# Substitutions in a nanobody against a Haliotis caspase-2-like protein

Target, a caspase-2-like protein from Haliotis (possibly a single domain of it): MEAVHRDILRKNHSCLVQAIKHVEEVVDKLVQFEVLTIFMKAEIIEKPRTFFDRVRALLDTLPRRGPQAYTLFCKALEECGEIQAMTLLGLETEYPHGHDDLGGYLCMDSIPLRPRTQFKSGSIPFSLGLCR

Starting nanobody (VHH): QVQLQESGGGLVQAGGSLRLSCAASGTNLEFSISGWYRQAPGKERELVASIFLSGNTKYADSVKGRFTISRDNAKNTVYLQMNSLKPEDTAVYYCAVRDISSGNYYGRYNYWGQGTQVTVSS

Backbone model:
């Protein structure tokens, strides 16, 4: 995996854990794309006890899966309809209209943009607006 | 080096059809988000159609049902089939490619063709 793609996954790790809704479907696509083996699927899906730990296991495995792993992960997100994850990675929008400094980083550190506990942070969504 | 070569533009009567082609080199369109933009005189450049990594498509409302974007991964080429052309479709049409597999941080860079003129006469 290219260093820039590893960096994107690292910086968005916590937000991707919250955003991915269908981790087993995403893993199945990545097996189909030959990014993951059936053995790796078993380790990602069957060994972790929680849904979020399955997503973490996936995200921790991808950086080691060759130069196309990030692009095929993005394709898998699209095919599985993972809208929130695609938005975080800048994959759902048309071509950028000439913007800007924050360039595709939508996740602010370890605090989720949209908390599953309905935590309110009125300033966080500004990242989506500032990248226009 | 990424190069986008557009072809298929020209003069056509209203109600006619054209097929634009954008042949790419130095990038793999299978791992890119591709699209067509247009710019009419005195207007801002606008998105016409997009094709995404999975082959899903999106269209501007003004062309929906008349235009079709497609991608041939074997030829590394994206197409725009333009049917039922109207005088208001007159513009310079640009191919644009966002290569997701490239080392470009944040995917900020689109590669652009030089444009091809489409003129629709009434």
């Amino acid at each position: 995996m290219e260093a820039v793609h590893r960096d994107i996954l690292r910086k968005n790790h916590s937000c991707l854990v919250q955003a991915i809704k269908h981790v087993e479907e995403v893993v199945d696509k990545l097996v189909q794309f030959e990014v993951l083996t059936i053995f790796m699927k078993a380790e990602i899906i069957e060994k972790p006890r929680t849904f979020f730990d399955r997503v973490r296991a996936l995200l921790d495995t991808l950086p080691r899966r060759g130069p196309q792993a990030y692009t095929l992960f993005c394709k898998a997100l699209e095919e599985c309809g993972e809208i929130q994850a695609m938005t975080l990675l800048g994959l759902e929008t048309e071509y950028p209209h000439g913007h800007d400094d924050l360039g595709g980083y939508l996740c602010m550190d370890s605090i989720p943009l949209r908390p599953r506990t309905q935590f309110k942070s009125g300033s966080i969504p500004f990242s989506l607006g500032l990248c226009r | 080096q990424v190069q986008l070569q557009e072809s298929g533009g020209g003069l056509v009567q209203a109600g006619g059809s054209l097929r634009l082609s954008c042949a790419a080199s130095g990038t793999n369109l299978e791992f890119s988000i591709s699209g067509w933009y247009r710019q009419a005189p005195g207007k801002e450049r606008e998105l016409v159609a997009s094709i995404f990594l999975s082959g899903n498509t999106k269209y501007a409302d003004s062309v929906k049902g008349r235009f079709t974007i497609s991608r041939d991964n074997a030829k590394n080429t994206v197409y725009l089939q333009m049917n039922s052309l109207k005088p208001e479709d007159t513009a310079v049409y640009y191919c644009a490619v966002r290569d997701i597999s490239s080392g470009n941080y944040y995917g900020r860079y689109n590669y652009w063709g030089q444009g091809t003129q489409v003129t629709v006469s009434s």

The site combined helices and loops of the target. In the starting model, the binder's CDR1 and CDR2 lay against the helical stretch from Gln68 to Glu79. CDR3 reached target His5, Ile8, Thr71 and residues from Gly90 onward, while the framework met target Glu94 and Tyr95. Numbering is sequential along each chain and follows no antibody scheme.

All structures and binding effects were computed, and none has been tested experimentally. Each substitution was made in, and compared with, the working design, meaning the best one up to that point.

## Design 1: S54N

S54N, in CDR2, was predicted to be strongly deleterious. Binder Ser54 had hydrogen-bonded to target Glu78 through its backbone and side chain, and had packed against Glu78 and Glu79. With asparagine, the complex could not be modeled reliably. The larger amide may not have fitted so close to the helix.

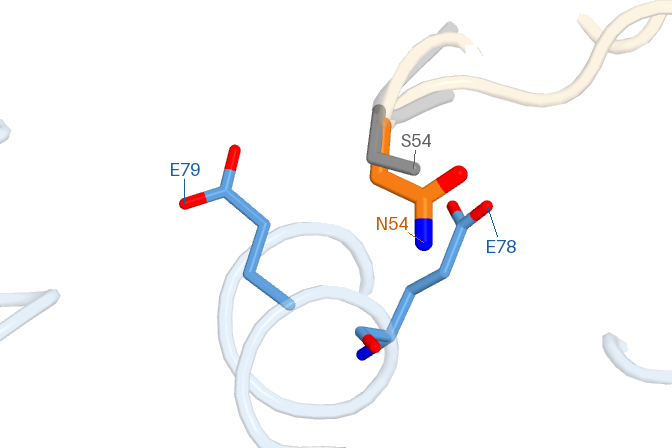
S54N, with the old side chain in gray, the new one in orange and target Glu78 and Glu79 in blue. Dashes in these pictures mark polar contacts in a single prediction; the text goes by what most predictions agree on, which may be fewer bonds.

## Design 2: F31L

The CDR1 substitution F31L was expected to hurt binding. The ring of binder Phe31 had rested on target Gln68, Thr71 and Leu72, whereas the leucine variant had no dependable placement. Leucine is also hydrophobic, so this patch may have needed the broad, flat face of a ring.

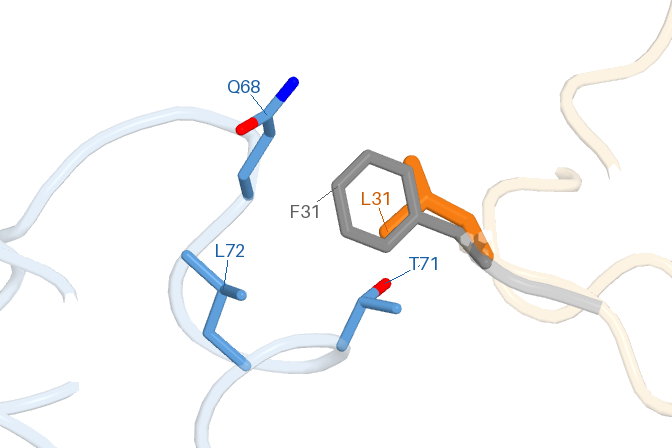
F31L beside target Gln68, Thr71 and Leu72.

## Design 3: K58H

K58H, in CDR2, was predicted to be deleterious. Binder Lys58 had only grazed target Glu94, and histidine found no consistent partner. The nanobody shifted, bringing its Ile33 onto target Leu91 but separating its Leu47 from target Glu94 and its Tyr106 from target Gly104. A long, positive side chain may have suited this acidic loop better than a short, mostly uncharged ring.

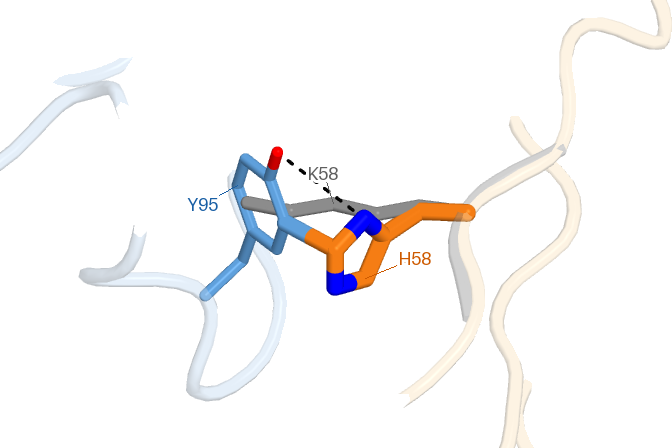
K58H with target Tyr95.

## Design 4: I33L

In CDR1, I33L was expected to hurt. Binder Ile33 had made marginal contact with target Leu91, while leucine packed against Leu91 and Thr93. As the pose adjusted, binder Ile100 left target Thr71 for Leu91. The added local packing therefore brought no net gain, perhaps because it came with a displacement of CDR3.

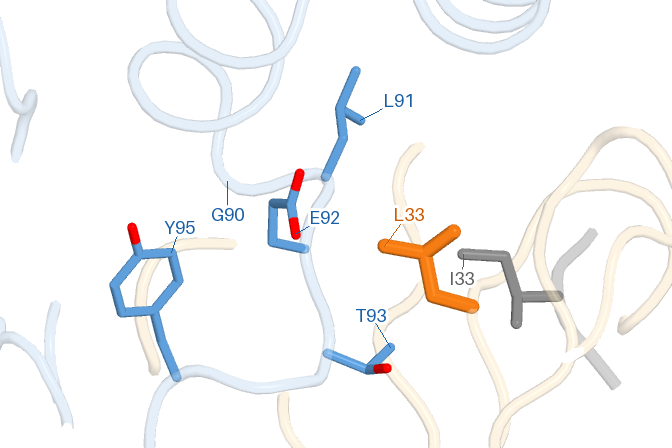
I33L next to target Gly90, Leu91, Glu92, Thr93 and Tyr95.

## Design 5: F52V

The prediction for F52V, in CDR2, was deleterious. Binder Phe52 had lightly brushed target Glu78, Leu91, Glu92 and Thr93, whereas valine packed against Glu78. In the altered pose, binder Ile33 reached target Leu91 and Thr93, and binder Tyr37 hydrogen-bonded to the Thr93 backbone. However, binder Ser54 and Tyr106 lost their packing against target Glu78 and Gly104, respectively. The ring may have filled space between helix and loop that valine could not.

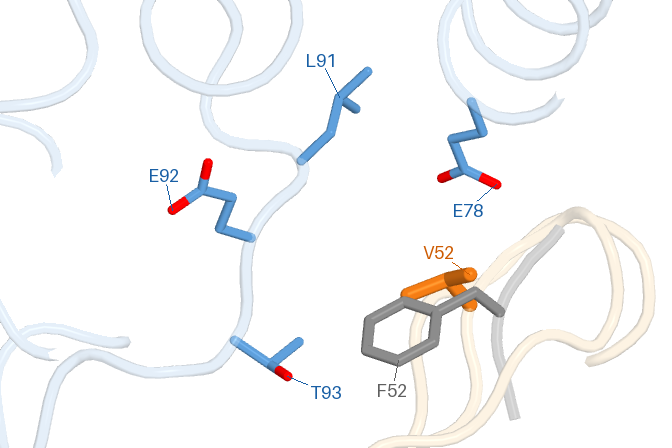
F52V among target Glu78, Leu91, Glu92 and Thr93.

## Design 6: N110Y

N110Y, in CDR3, was predicted to be neutral and was not kept. Binder Asn110 had lain against target Tyr95, and tyrosine lay against Pro96 instead. With the accompanying shift, binder Tyr106 exchanged target Gly104 for Val4. These trades appeared to cancel out.

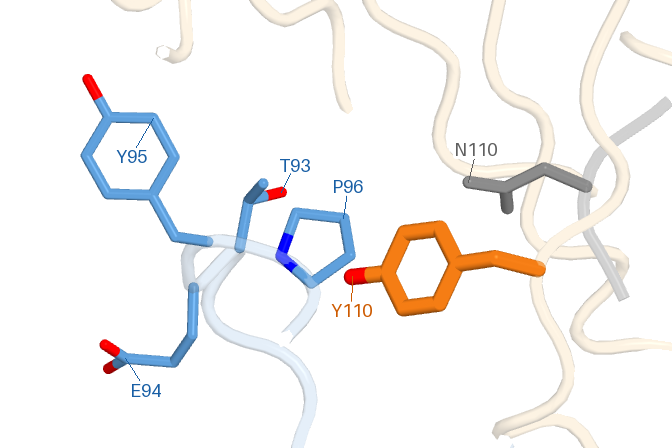
N110Y alongside target Thr93, Glu94, Tyr95 and Pro96.

## Design 7: K58Y

Binding was expected to be hurt by K58Y. The faint contact of binder Lys58 with target Glu94 gave way to a model too uncertain to interpret. Histidine and tyrosine had now both fallen short at this CDR2 position, consistent with a preference for lysine's charge or flexibility.

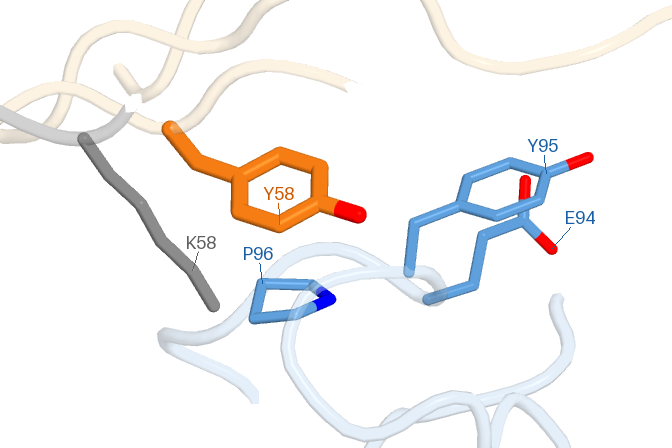
K58Y near target Glu94, Tyr95 and Pro96.

## Design 8: L53R

The CDR2 substitution L53R was predicted to be severely deleterious. Binder Leu53 had packed against target Cys74 and Lys75 while its backbone hydrogen-bonded to Glu78. No credible pose emerged with arginine. A long, charged side chain was probably a poor match for this nonpolar contact, and Lys75 may have repelled it.

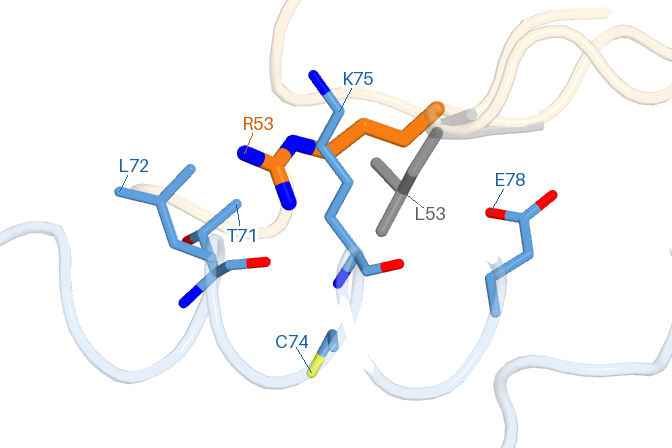
L53R with target Thr71, Leu72, Cys74, Lys75 and Glu78.

## Design 9: A96I

A96I, at the base of CDR3, was expected to hurt. Binder Ala96 had scarcely reached target Tyr95, and the isoleucine variant could not be placed with confidence. So small a contact did not explain the result, although the bulkier, branched residue might have crowded the foot of the CDR3 loop.

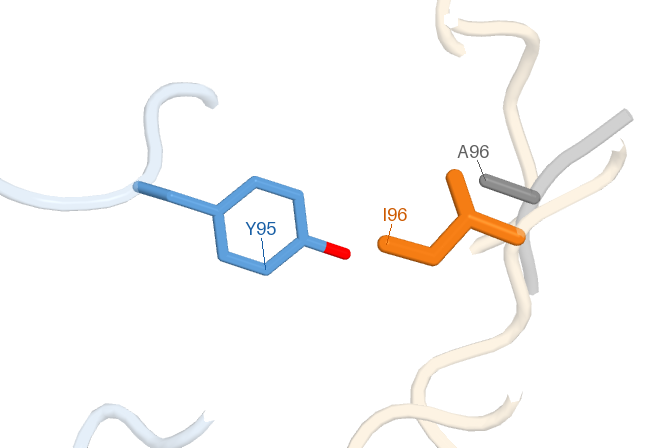
A96I beside target Tyr95.

## Design 10: G107V

A deleterious effect was predicted for G107V, in CDR3. Binder Gly107 had just touched target Pro96, and valine held no stable contact. The nanobody moved so that its Phe52 met target Glu92 and its Tyr106 passed from target Gly104 to Leu128. Glycine permits backbone angles that valine disfavors, so the loop may have lost a useful shape.

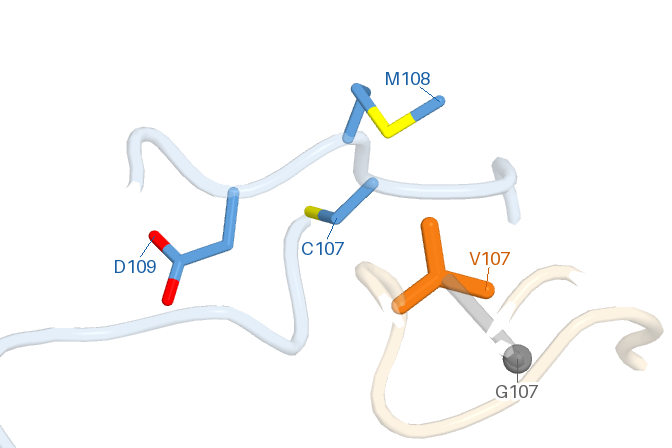
G107V with target Cys107, Met108 and Asp109.

## Design 11: S54A

S54A, in CDR2, was predicted to be strongly beneficial, and this variant became the working design. Alanine gave up serine's side-chain hydrogen bond to target Glu78 but retained the backbone bond and the packing against Glu78 and Glu79. In the new pose, the backbone of binder Asn56 also bonded to Glu78. Binder Ile33 and Phe52 settled against target Leu91 and Glu92, respectively, while binder Tyr106 left target Gly104.

Taken with S54N, this suggested that the position favored a small, nonpolar residue. Burying a hydroxyl means stripping away its water, a cost that a hydrogen bond does not always repay.

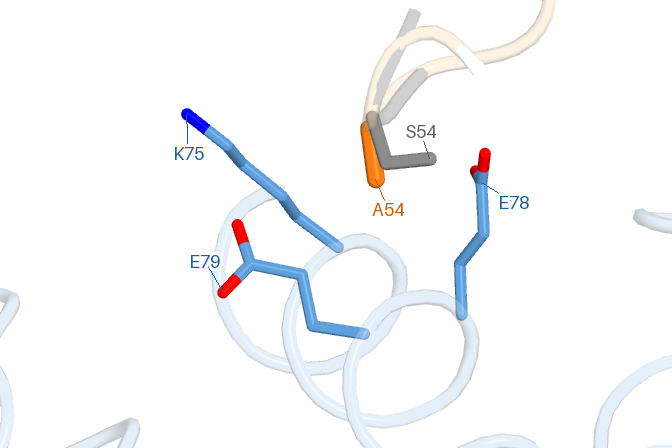
S54A next to target Lys75, Glu78 and Glu79.

## Design 12: R98M

The CDR3 substitution R98M was expected to help, and it joined S54A in the working design. Binder Arg98 had hydrogen-bonded to the backbone of target Gly90 and leaned on Pro96, whereas methionine packed against Thr93. The pose changed again: target Glu78 gained packing from binder Phe52 and a hydrogen bond from the backbone of binder Gly55, and binder Tyr105 hydrogen-bonded to target Tyr70. A flexible, uncharged side chain may have been easier to bury against the loop, letting the neighboring CDR residues seat more closely.

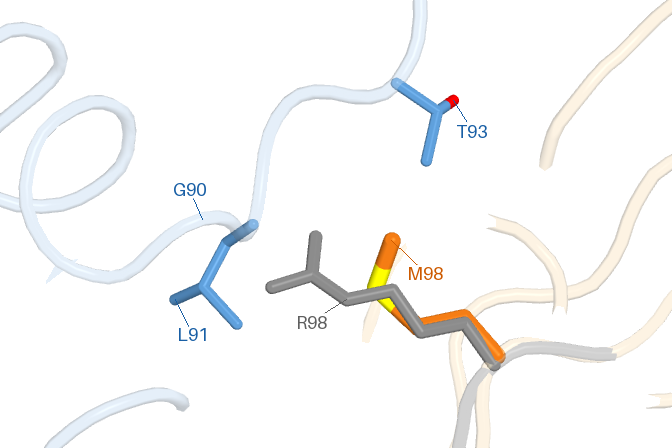
R98M alongside target Gly90, Leu91 and Thr93.

## Design 13: G55S

G55S, in CDR2, was predicted to be neutral, leaving the working design unchanged. The backbone of binder Gly55 had bonded to target Glu78, which serine only skimmed. Binder Leu47 also slipped off target Glu94 as the pose moved. Neither interaction seemed essential.

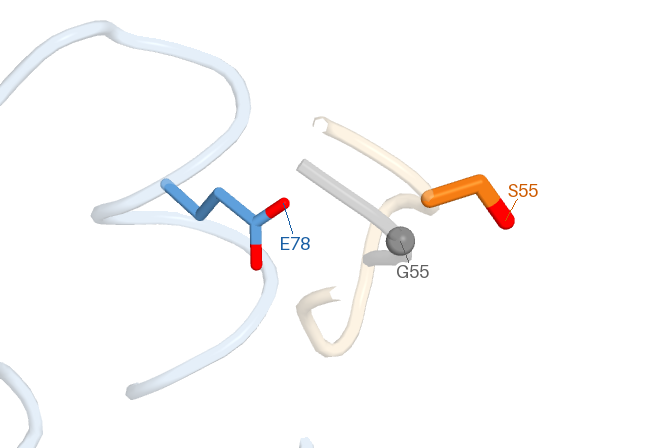
G55S beside target Glu78.

## Design 14: G55I

At the same position, G55I was expected to hurt greatly. In place of the pose in which binder Gly55 bonded to target Glu78, modeling gave no trustworthy arrangement. Since serine had lost that bond without penalty, the likelier cause was isoleucine's branched bulk in a tight turn.

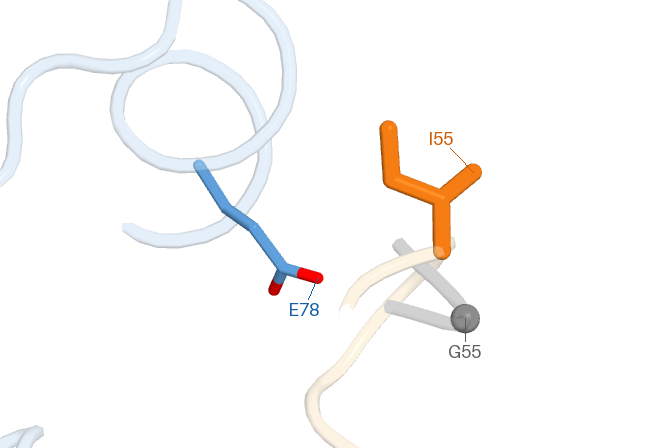
G55I with target Glu78.

## Design 15: N104D

The prediction for N104D, in CDR3, was neutral, and it was not carried forward. Neither asparagine nor aspartate made lasting contact with the target, which probably explained why the added negative charge mattered little.

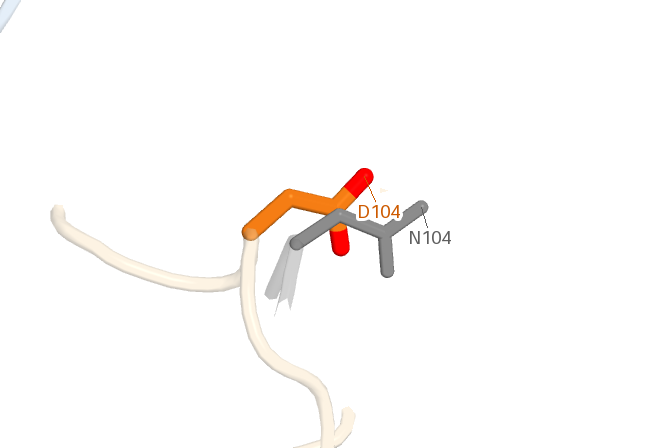
N104D, with no target residue near enough to be drawn.

## Design 16: L53I

L53I was expected neither to help nor to hurt, so leucine stayed. Isoleucine preserved the CDR2 packing against target Lys75 and the backbone bond to Glu78, but lost Cys74. Meanwhile, binder Phe52 picked up target Met86. The contrast with L53R suggested that a medium-sized aliphatic residue mattered more than its exact branching.

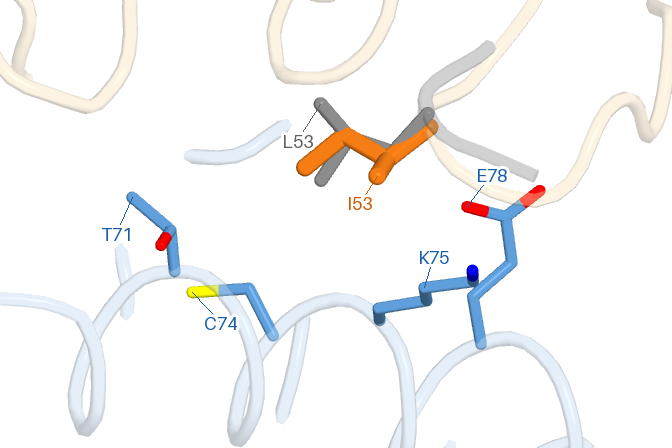
L53I near target Thr71, Cys74, Lys75 and Glu78.

## Design 17: Y106N

In CDR3, Y106N was predicted to be deleterious. In the working design, binder Tyr106 by now lay against target Ile8, Leu88, Leu89 and Gly90 and hydrogen-bonded to the Leu88 backbone. Asparagine maintained none of this. The shifted pose brought binder Ile100 onto target Cys74, but binder Gly55 lost its bond to target Glu78, and binder Tyr105 lost its bond to target Tyr70 and its packing against Leu91. The ring appeared to anchor CDR3 on a largely hydrophobic patch that a short amide could not cover.

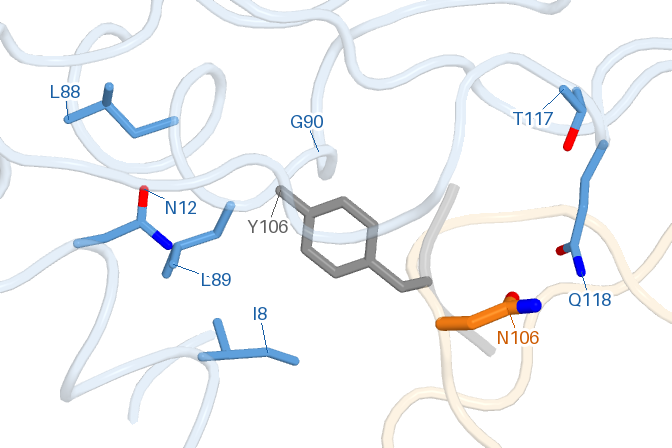
Y106N with target residues including Ile8, Asn12, Leu88, Leu89 and Gly90.

## Design 18: F52W

F52W, in CDR2, was predicted to be neutral and was not adopted. Binder Phe52 had rested on target Glu78, whereas tryptophan reached Met86, Leu91 and Phe119. With the change in pose, binder Met98 gained target Leu91, but binder Gly55 lost its bond to target Glu78. Set beside F52V, which was made in the starting design, this suggested that an aromatic ring was useful but a larger one added nothing overall.

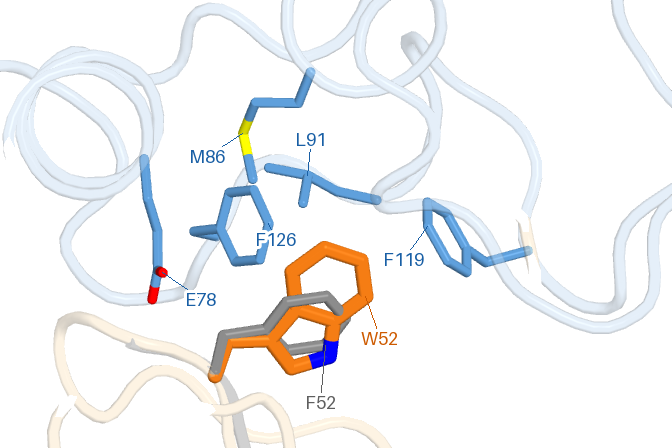
F52W among target Glu78, Met86, Leu91, Phe119 and Phe126.

## The final design

The best design overall was S54A+R98M. Its interface was modeled with confidence, and it was predicted to bind far better than the starting nanobody.

Final sequence: QVQLQESGGGLVQAGGSLRLSCAASGTNLEFSISGWYRQAPGKERELVASIFLAGNTKYADSVKGRFTISRDNAKNTVYLQMNSLKPEDTAVYYCAVMDISSGNYYGRYNYWGQGTQVTVSS

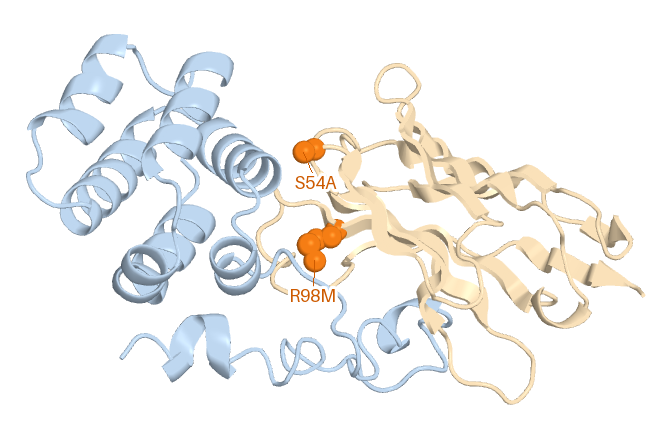
The whole final complex, with the target in pale blue, the binder in pale orange and the S54A+R98M side chains as orange spheres.

## What the predictions favored for this target

The predictions favored a compact CDR2 turn around target Glu78. In the final model, the backbone of binder Leu53 through Asn56 hydrogen-bonded to that residue, as did the Asn56 side chain. The preferred binder residues were leucine or isoleucine at 53, alanine at 54 and glycine or serine at 55. Around them, an aromatic ring suited position 52 and lysine suited 58, where it ultimately formed a salt bridge with target Glu92.

Elsewhere, the predictions favored hydrophobic and aromatic side chains. Binder Ile100, Tyr105 and Tyr106 covered the target surface formed by Ile8, Tyr70 and Leu88 through Leu91, although of these binder positions only 106 was varied. Methionine was preferred to arginine at binder position 98, against target Thr93. Glycine was preferred to valine at 107, where the final binder backbone hydrogen-bonded to that of target Gly90. In CDR1, Phe31 and Ile33 met target Thr71 and Leu91, respectively, and each was predicted to serve better than leucine.

The changes the predictions most disfavored were larger residues in the CDR2 turn: arginine at 53, asparagine at 54 and isoleucine at 55. They also argued against removing the binder's rings at 31, 52 or 106, placing a ring at 58, or adding branched bulk at 96 or 107. New contacts alone were a poor guide, since they appeared in beneficial, neutral and deleterious designs alike.